The target is a DUF2490 domain-containing protein from Tenacibaculum.

Target sequence: MTKRTYLYLLFSFYFAVGVGQNEWAGGWLPKFNISKKIAPTYKWVAGIETREEITTEPLMASHQLLDISNYFSVQIGANSRLNIGYIIRFKGEDVIHRSTQQFNCTSIYANYKLAHRFAVEQFFQKNKNPQYRGRYRLTFEKALNGDKIDVKEWYFKGANEYLYQFNARDFEIRIVPSMGYLWNKNNKIEFGLDYRLAKVGKENTSQNIWFRTTWYFTIQ

Starting nanobody, numbered sequentially along the chain: DVQLVESGGGLVQPGGSLRLSCAASGDTFSIQLMGWYRQAPGKQRELVATINVGGSTDYADSVKGRFTISRDNAKNTVYLQMNSLRPEDTAVYYCNAKGLDQLGTWYSYWGQGTLVTVSS

The predicted pose of the binder on its target:
């Protein structure tokens, strides 16, 4: 498969998703993460992410939400971590609070990595009942220029995630192919296409596609 | 940082055996994969064998059935048992350890190497 064929397939997928709807549902998800090892097995991670919806008739960009997140992470084994997170989402006039507990397990091979994330989430909002969600993500990551990712090198990352909202009994699937670039020891940048199939098996099943850009920075 | 010290290299006749050892020290808690590479004169460094924290192993085709990698977690040490050695196994053998850094990228550390010579 040639580079032009690859690019054409990507464009064809993008157009197929957009043309299948009266209004195109998708946009841009810029994110910045900062992390610091605060003790030998403890890490702090903070982040900011926005959601910018882009429509096509008319062509417009609109801000949807802002997430501010904090996580504390403890390594409990050579390949496993426990995380506790707190996220505040600003969505118009609404403020939504989320607490989350995660278990991460990673397997490294000679030239690729598999990572599993199991998480439960609790959502709280003024004058609304709490909402609960479980999720599982499998991530594949492969070095493109040898047996590891070196500085100034690209890598591939693909994620497949399943989400279940317990209150509404909604099931969601996410598929996120990405390319990343290790700029230096403290900075890497990822670009991804985040495809989401929401409310699977229901009459109001919906699809979204988001362009993700993520900057990861670590404090030494 | 992680420091890796290889030992067990030497001169052996064809058909003989050697056991290489690689002891890891320093920040070893996060090491997820250890393995052996070799580099013969005038050739590129090639993978020989790996072992992950779960004990899963992988071998180069040229050494399958002759070499065995194993790990002692209590000592942070990995071993390479080399049996039925051939002249083409002559190389400097390097220990390698891989783990994840704070960005979730792989770090890799190398030992200084130990020479294995197979000749009569």
């Amino acid at each position: 498969m040639t580079k032009r064929t690859y690019l054409y397939l990507l464009f064809s997928f993008y157009f197929a998703v957009g043309v299948g709807q009266n209004e195109w549902a998708g946009g841009w998800l810029p994110k910045f993460n900062i992390s610091k090892k605060i003790a030998p097995t403890y890490k702090w991670v903070a982040g900011i992410e926005t959601r910018e919806e882009i429509t096509t008739e008319p062509l417009m960009a609109s801000h949807q939400l802002l997430d501010i997140s904090n996580y504390f992470s403890v390594q409990i084994g050579a390949n496993s971590r426990l995380n506790i997170g707190y996220i505040i989402r600003f969505k118009g006039e609404d403020v939504i609070h989320r607490s989350t507990q995660q278990f991460n397990c990673t397997s490294i091979y000679a030239n690729y990595k598999l990572a599993h994330r199991f998480a439960v989430e609790q959502f709280f909002q003024k004058n609304k009942n709490p909402q609960y969600r479980g999720r599982y993500r499998l991530t594949f990551e492969k070095a493109l220029n040898g047996d590891k990712i070196d500085v100034k090198e690209w890598y591939f990352k693909g994620a497949n995630e399943y989400l279940y909202q317990f209150n509404a009994r909604d099931f969601e699937i996410r598929i996120v192919p990405s390319m990343g670039y290790l700029w230096n020891k403290n900075n890497k940048i990822e670009f991804g296409l985040d495809y989401r199939l929401a409310k699977v098996g229901k009459e109001n099943t919906s699809q979204n596609i988001w362009f993700r850009t993520t900057w990861y920075f670590t404090i030494q | 940082d992680v420091q890796l010290v290889e030992s067990g290299g030497g001169l052996v006749q064809p058909g003989g055996s050697l056991r290489l050892s690689c002891a890891a020290s320093g920040d070893t808690f996060s090491i997820q994969l250890m393995g052996w590479y070799r580099q013969a004169p005038g050739k590129q460094r090639e993978l020989v064998a790996t072992i992950n924290v779960g004990g899963s192993t992988d071998y180069a085709d040229s050494v399958k059935g002759r070499f065995t990698i194993s790990r002692d977690n209590a000592k942070n040490t990995v071993y390479l048992q080399m049996n039925s050695l051939r002249p083409e196994d002559t190389a400097v053998y390097y220990c390698n350890a891989k783990g994840l850094d704070q960005l979730g990228t792989w770090y890799s550390y190398w030992g200084q190497g130990t020479l294995v010579t197979v000749s009569s």

All structures and binding effects here are computed predictions, not measurements.

Problem. Round 1 mutates the binder's Gly99 to Arg, in CDR3, where glycine grazes target Ile108. Is this predicted to make a stronger partner than the incumbent, the best design so far?

Solution. No, a weaker one is predicted, so the starting design stays. No reliable pose emerges; a long, charged side chain may not fit here.

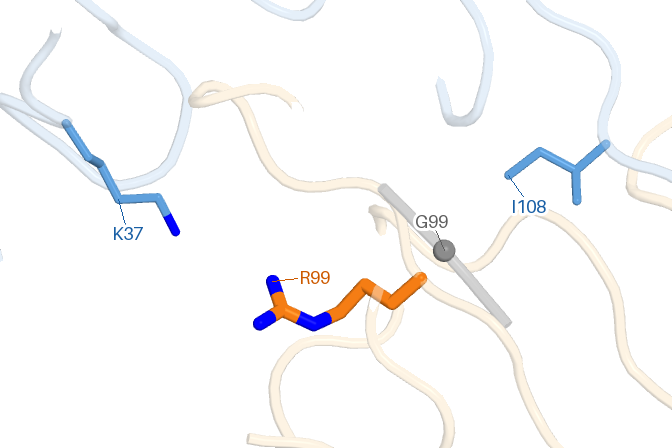
Gly99 to Arg, overlaid on the earlier pose near target Lys37 and Ile108, with the old side chain gray, the new orange and the target blue. These views use one predicted model apiece and draw its polar contacts as dashes; only those that persist from model to model count as bonds in the text.

Problem. Round 2 tries Gly99 to His and Thr105 to Gln, the threonine lightly touching target Leu182 and Lys188. Does the pair strengthen, weaken or preserve predicted binding?

Solution. It weakens predicted binding, again without a dependable pose. Position 99 may need to stay small, though Gln105 could also be responsible.

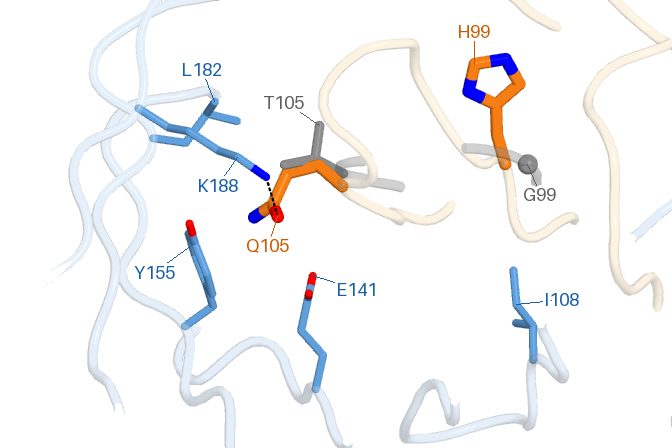
Gly99 to His and Thr105 to Gln, with target Ile108, Leu182 and Lys188.

Problem. Round 3 makes Leu100 to Pro and Trp106 to Val. The leucine packs against target Thr106, Ile108 and Lys113; the tryptophan covers Asn111 through Lys113, Ala143, Asp147 and Lys148. Is the binder predicted to become less sticky?

Solution. No, it is predicted to be stickier, and both mutations carry forward. Pro100 only brushes target Ile108, while Val106 rests on Ile108 and Lys113. Binder Gln32 gains a hydrogen bond to target Thr106, and binder Val53 loses target Asn79. Smaller residues may let CDR3 settle better, but neither can be credited alone.

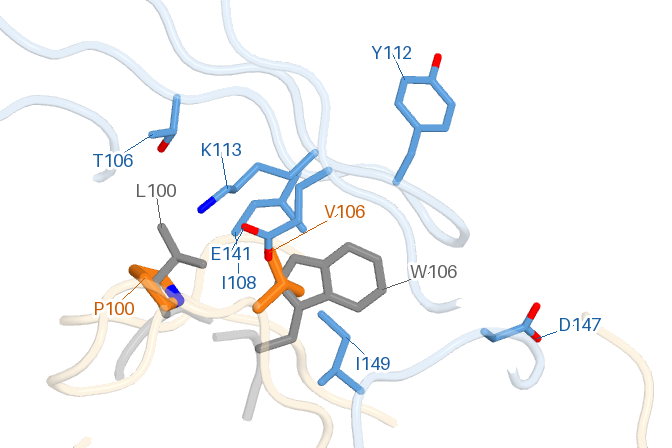
Leu100 to Pro and Trp106 to Val, with target Thr106, Ile108 and Lys113.

Problem. Round 4 combines Leu103 to Phe with Ser108 to Tyr. The leucine lies against target Asn186 through Lys188 and Tyr216 through Thr218, its backbone hydrogen-bonded to Lys188. The serine skims target Lys148. Is the variant expected to bind less well than the incumbent?

Solution. Yes, far weaker binding is predicted, and both are dropped. No trustworthy pose forms, perhaps because the added rings crowd the interface.

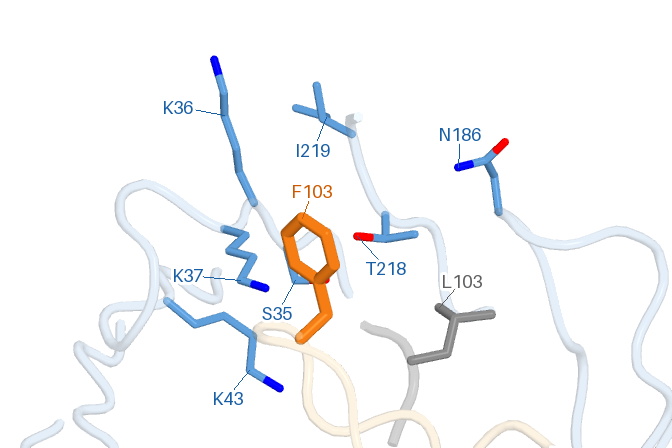
Leu103 to Phe, overlaid on the earlier pose near target Lys37, Asn186 and Thr218.

Problem. Round 5 tests Leu103 to Phe alone, at the same patch. Does it enhance modelled binding?

Solution. No, it reduces modelled binding, so leucine stays. Phe103 keeps leucine's contacts and adds target Leu182. Binder Thr105 gains target Lys188, and binder Gln102 trades its hydrogen bond with target Thr218 for one to the Lys185 backbone. The contacts hardly explain the loss; leucine's shape may simply fit better.

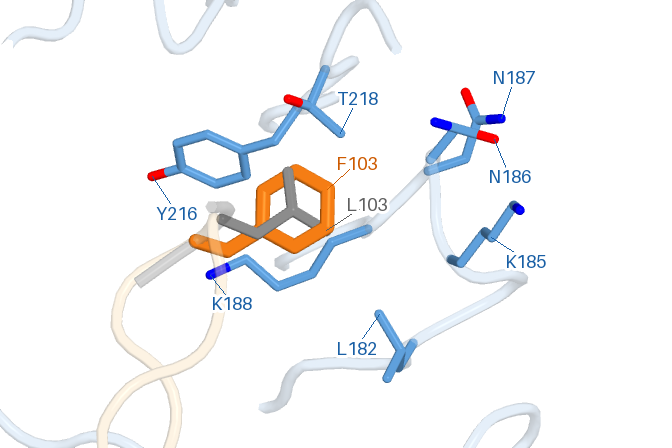
Leu103 to Phe, with target Leu182, Lys188, Tyr216 and Thr218.

Problem. Round 6 makes Gln32 to Asn in CDR1, plus Asp101 to Gly and Tyr107 to Val. The glutamine contacts target Asn79 and Ile108 and hydrogen-bonds to Thr106. The aspartate has no lasting contact, and the tyrosine grazes target Ile149. Is a stronger partner predicted?

Solution. Yes, and all three join the incumbent. Asn32 packs against target Ile108 and hydrogen-bonds to the backbone of Thr106 and Ile108. Gly101 and Val107 make no stable contact. Binder Lys98 loses target Ile108, and binder Gln102 loses its bond to target Thr218. The shorter amide plausibly suits this strand's backbone, though its contribution is not isolated.

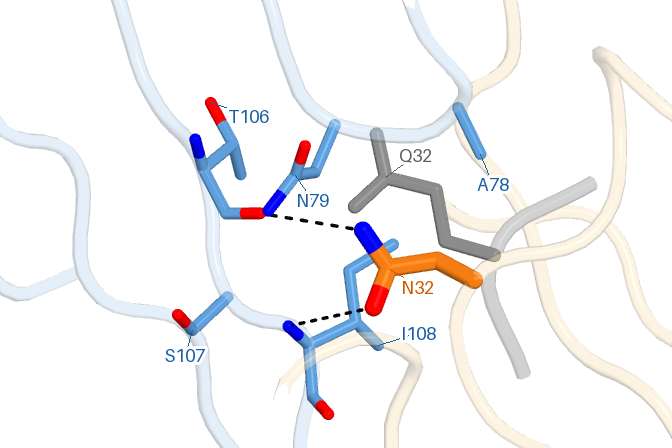
Gln32 to Asn, with target Asn79, Thr106 and Ile108.

Problem. Round 7 pairs Leu103 to Phe with Ser108 to Thr. The leucine still sits by target Lys188 and Tyr216, the serine near target Lys148. What is the best estimate of the effect on binding?

Solution. It weakens greatly, by this computed estimate, and both are discarded. The binder shifts pose: Phe103 meets target Phe123, Gln131, Arg133 and Gln165, while Thr108 contacts Glu23 and forms backbone hydrogen bonds with Asn204 and Ser206. Losing leucine may loosen the original site, although phenylalanine alone did not move the binder.

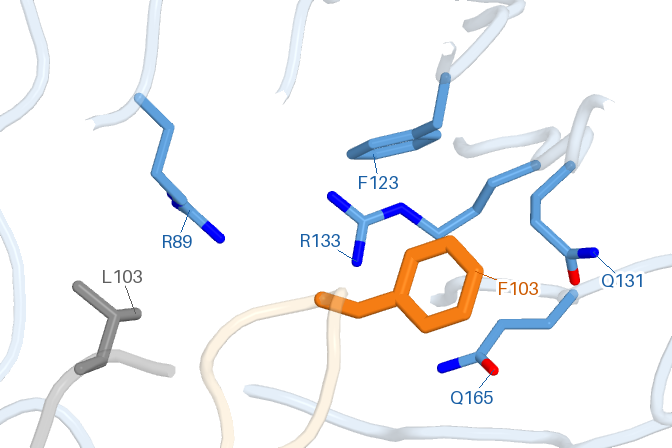
Leu103 to Phe, with the old binder overlaid on the new pose near target Phe123, Arg133 and Gln165.

Problem. Round 8 tries Asn32 to Arg and Gln102 to Pro. The asparagine bonds to the backbone of target Thr106 and Ile108; the glutamine lies against target Thr218 and hydrogen-bonds to Gln220. Is the variant expected to be less sticky?

Solution. Yes, it is modelled as less sticky, so the incumbent stands. Arg32 touches target Ile108 and Ala78 but bonds to the Ala78 backbone instead, and Pro102 meets Lys185. Binder Phe29 loses target Thr41 and its bond to Gln75, and binder Leu33 loses target Ile108. The long arginine may displace CDR1, though proline could contribute.

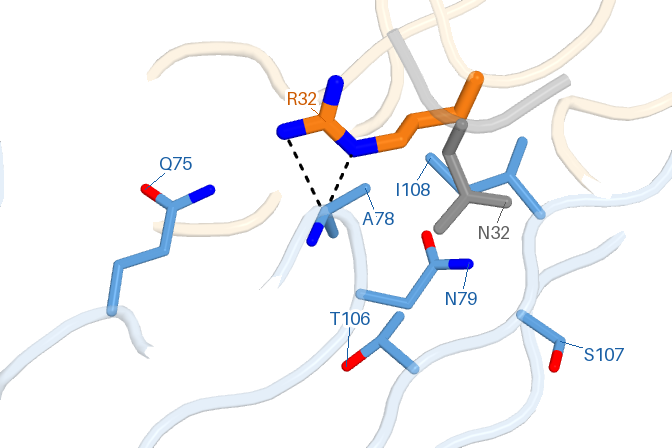
Asn32 to Arg, with target Ala78, Thr106 and Ile108.

Problem. Round 9 changes Phe29 to Ser. This CDR1 residue packs against target Thr41 and Gln75, with a backbone hydrogen bond to Gln75. Is poorer binding expected?

Solution. No, comparable binding is expected, and phenylalanine is retained. Ser29 gives up the packing but keeps the bond, suggesting that the ring adds little.

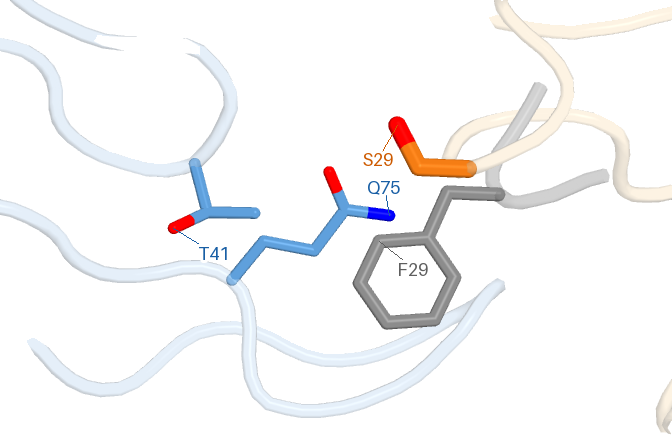
Phe29 to Ser, with target Thr41 and Gln75.

Problem. Round 10 makes Asn32 to Gln and Val106 to Ile. Both current residues touch target Ile108, and asparagine has its backbone partners. Does lengthening them enhance predicted binding?

Solution. No, it reduces predicted binding, and neither is kept. Gln32 contacts target Ala78, Asn79 and Ile108, bonding to the Ala78 backbone as arginine did. Ile106 moves to target Tyr112 and Lys113, and binder Phe29 loses its bond to target Gln75. Glutamine may overreach, although isoleucine's share is unknown.

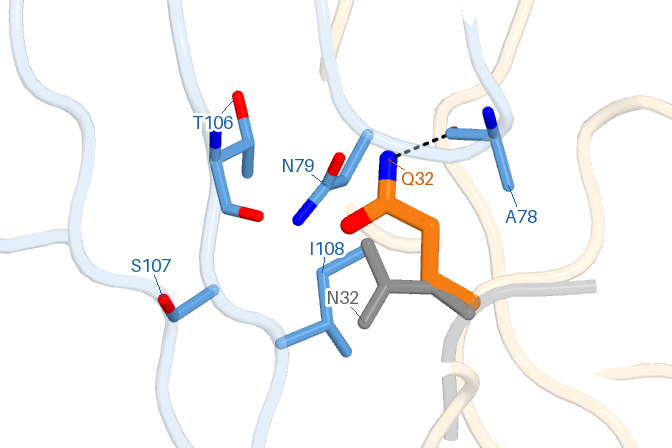
Asn32 to Gln, with target Ala78, Asn79, Thr106 and Ile108.

Problem. Round 11 mutates Leu33 to Pro, where leucine rests against target Ile108 and Tyr109. Is the result predicted to be a stronger partner?

Solution. No, a far weaker one is predicted, with no credible pose, so leucine remains. Proline likely sacrifices hydrophobic packing, and its constrained backbone may distort CDR1.

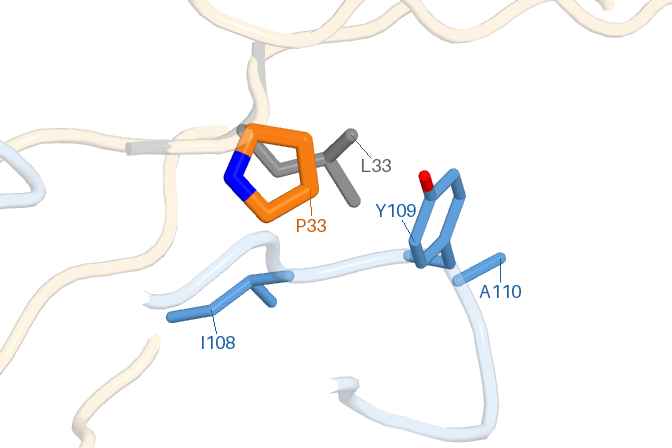
Leu33 to Pro, overlaid on the earlier pose near target Ile108 and Tyr109.

Problem. Round 12 combines Gln102 to Tyr, Gly104 to Lys and Val106 to Gln. Respectively, these contact target Thr218 and Gln220, make a backbone hydrogen bond to Lys113, and pack against Ile108. Is binding predicted to strengthen, weaken or hold?

Solution. It weakens sharply, by this prediction, and all are rejected. No pose is convincing. Lysine beside target Lys113 could bring crowding and repulsion, but any of the three may be at fault.

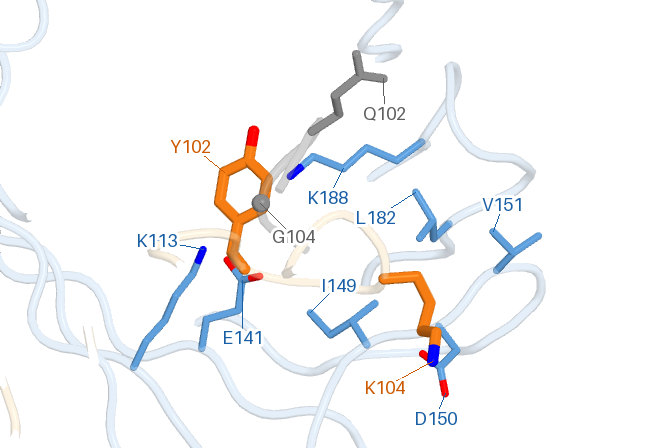
Gln102 to Tyr and Gly104 to Lys, overlaid on the earlier pose near target Lys113 and Lys188.

Problem. Round 13 tries Asn52 to His in CDR2 and Gln102 to Asn. The asparagine skims target Ser107 through Tyr109, and the glutamine reaches Thr218 and Gln220. Does the modelled binder become less sticky?

Solution. Yes, and the incumbent holds. In a different pose, His52 meets target Met60 and Asn102 finds no consistent partner. The contacts do not reveal which mutation drives the move.

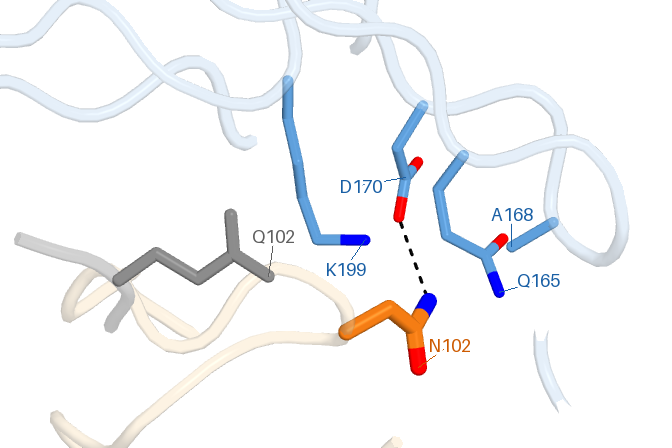
Gln102 to Asn, with the old binder overlaid on the new pose near target Gln165, Asp170 and Lys199.

Problem. Round 14 changes Thr105 to Ile, where threonine only brushes target Ile149 and Leu182. Is this variant expected to bind less well than the incumbent?

Solution. No, better binding is predicted, and the mutation carries forward. Ile105 packs against both residues, although binder Gln102 loses its bond to target Gln220. Replacing a hydroxyl with a larger nonpolar group probably suits this hydrophobic patch.

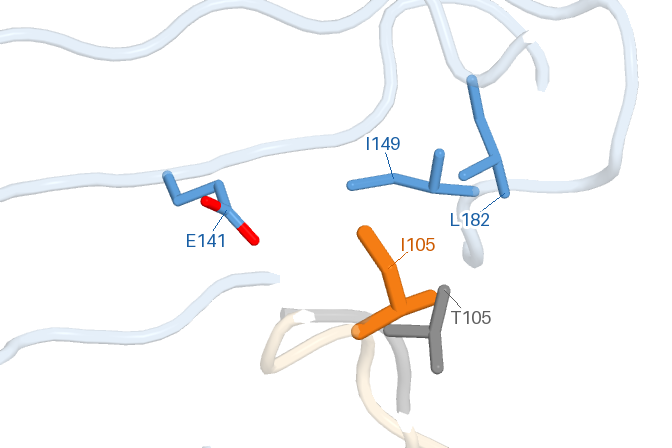
Thr105 to Ile, with target Ile149 and Leu182.

Problem. Round 15 makes Phe29 to Tyr, Asn32 to Gly and Leu33 to Ser. The phenylalanine now covers target Thr41 and Gln75 through Gly77; the other two hold target Thr106, Ile108 and Tyr109 between them. Do these mutations enhance computed binding?

Solution. No, they greatly reduce computed binding and are dropped. Tyr29 retains only target Gln75, while Gly32 and Ser33 merely graze Ile108. Binder Leu47 gains target Ala110. Since position 29 tolerated serine, the lost grip at 32 and 33 is the likelier cause.

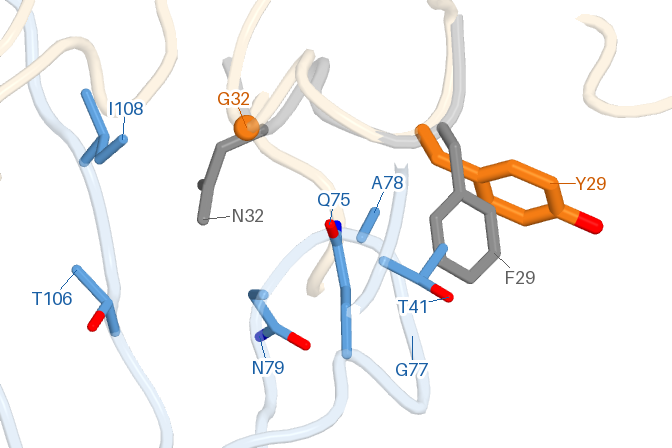
Phe29 to Tyr and Asn32 to Gly, with target Gln75, Thr106 and Ile108.

Problem. Round 16 combines Asn32 to Ser, Asn52 to Gln and Val53 to Pro. Asn32 bonds to the target backbone at Thr106 and Ile108, Asn52 skims Ser107 through Tyr109, and Val53 lies against Ala78 and Asn79. Is a stronger partner predicted?

Solution. No, a weaker one is predicted, so none is adopted. Ser32 loses steady contact and Pro53 only brushes target Ala78, while Gln52 bonds to the Ile108 backbone. Binder Ile31 gains target Ala78, Lys98 a salt bridge to target Asp147, and Gln102 a hydrogen bond to target Asn186. These gains apparently cannot offset the losses.

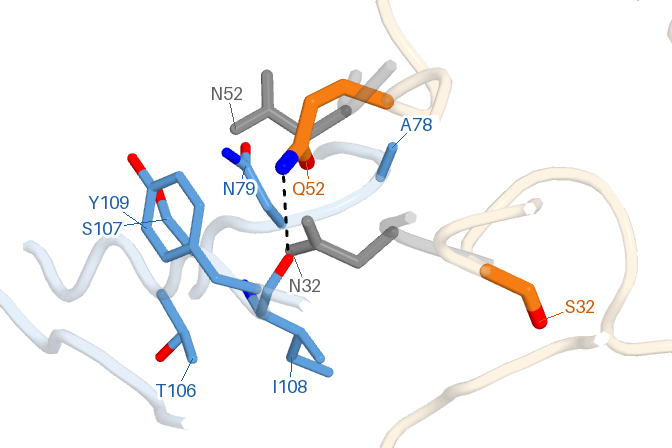
Asn32 to Ser and Asn52 to Gln, with target Thr106, Ile108 and Tyr109.

The best design comes from round 14 and carries Gln32 to Asn, Leu100 to Pro, Asp101 to Gly, Thr105 to Ile, Trp106 to Val and Tyr107 to Val. It is predicted to bind far better than the start, with a confidently modelled interface.

Final sequence: DVQLVESGGGLVQPGGSLRLSCAASGDTFSINLMGWYRQAPGKQRELVATINVGGSTDYADSVKGRFTISRDNAKNTVYLQMNSLRPEDTAVYYCNAKGPGQLGIVVSYWGQGTLVTVSS

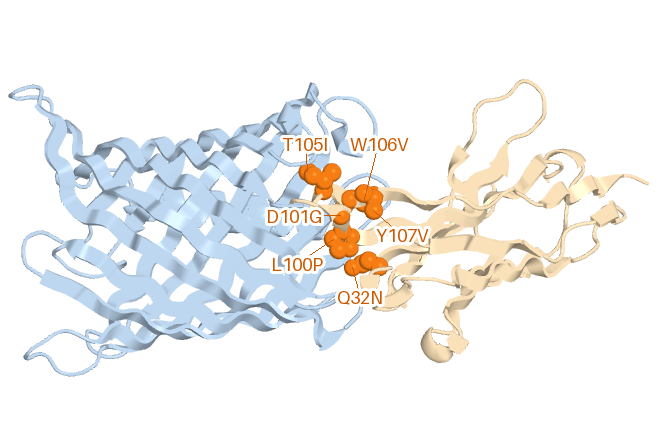
The final complex, with the target pale blue, the binder pale orange and mutated side chains as orange spheres.

The predictions favor a binder that surrounds target Ile108 with Asn32, Leu33 and a compact Val106, the asparagine bonding to the target backbone. They favor Leu103 against target Lys188 and Tyr216, Gly104 bonding to target Lys113, and nonpolar Ile105 on target Ile149 and Leu182. Binder Val53 adds packing on target Ala78 and Asn79, while position 29 seems to need little beyond its backbone bond to target Gln75.

They disfavor arginine at binder position 99, phenylalanine at 103 and proline at 33, each tested alone. Evidence from combined mutations also argues, less firmly, against lengthening or shortening Asn32 and against replacing Asn52, Gln102 or Gly104.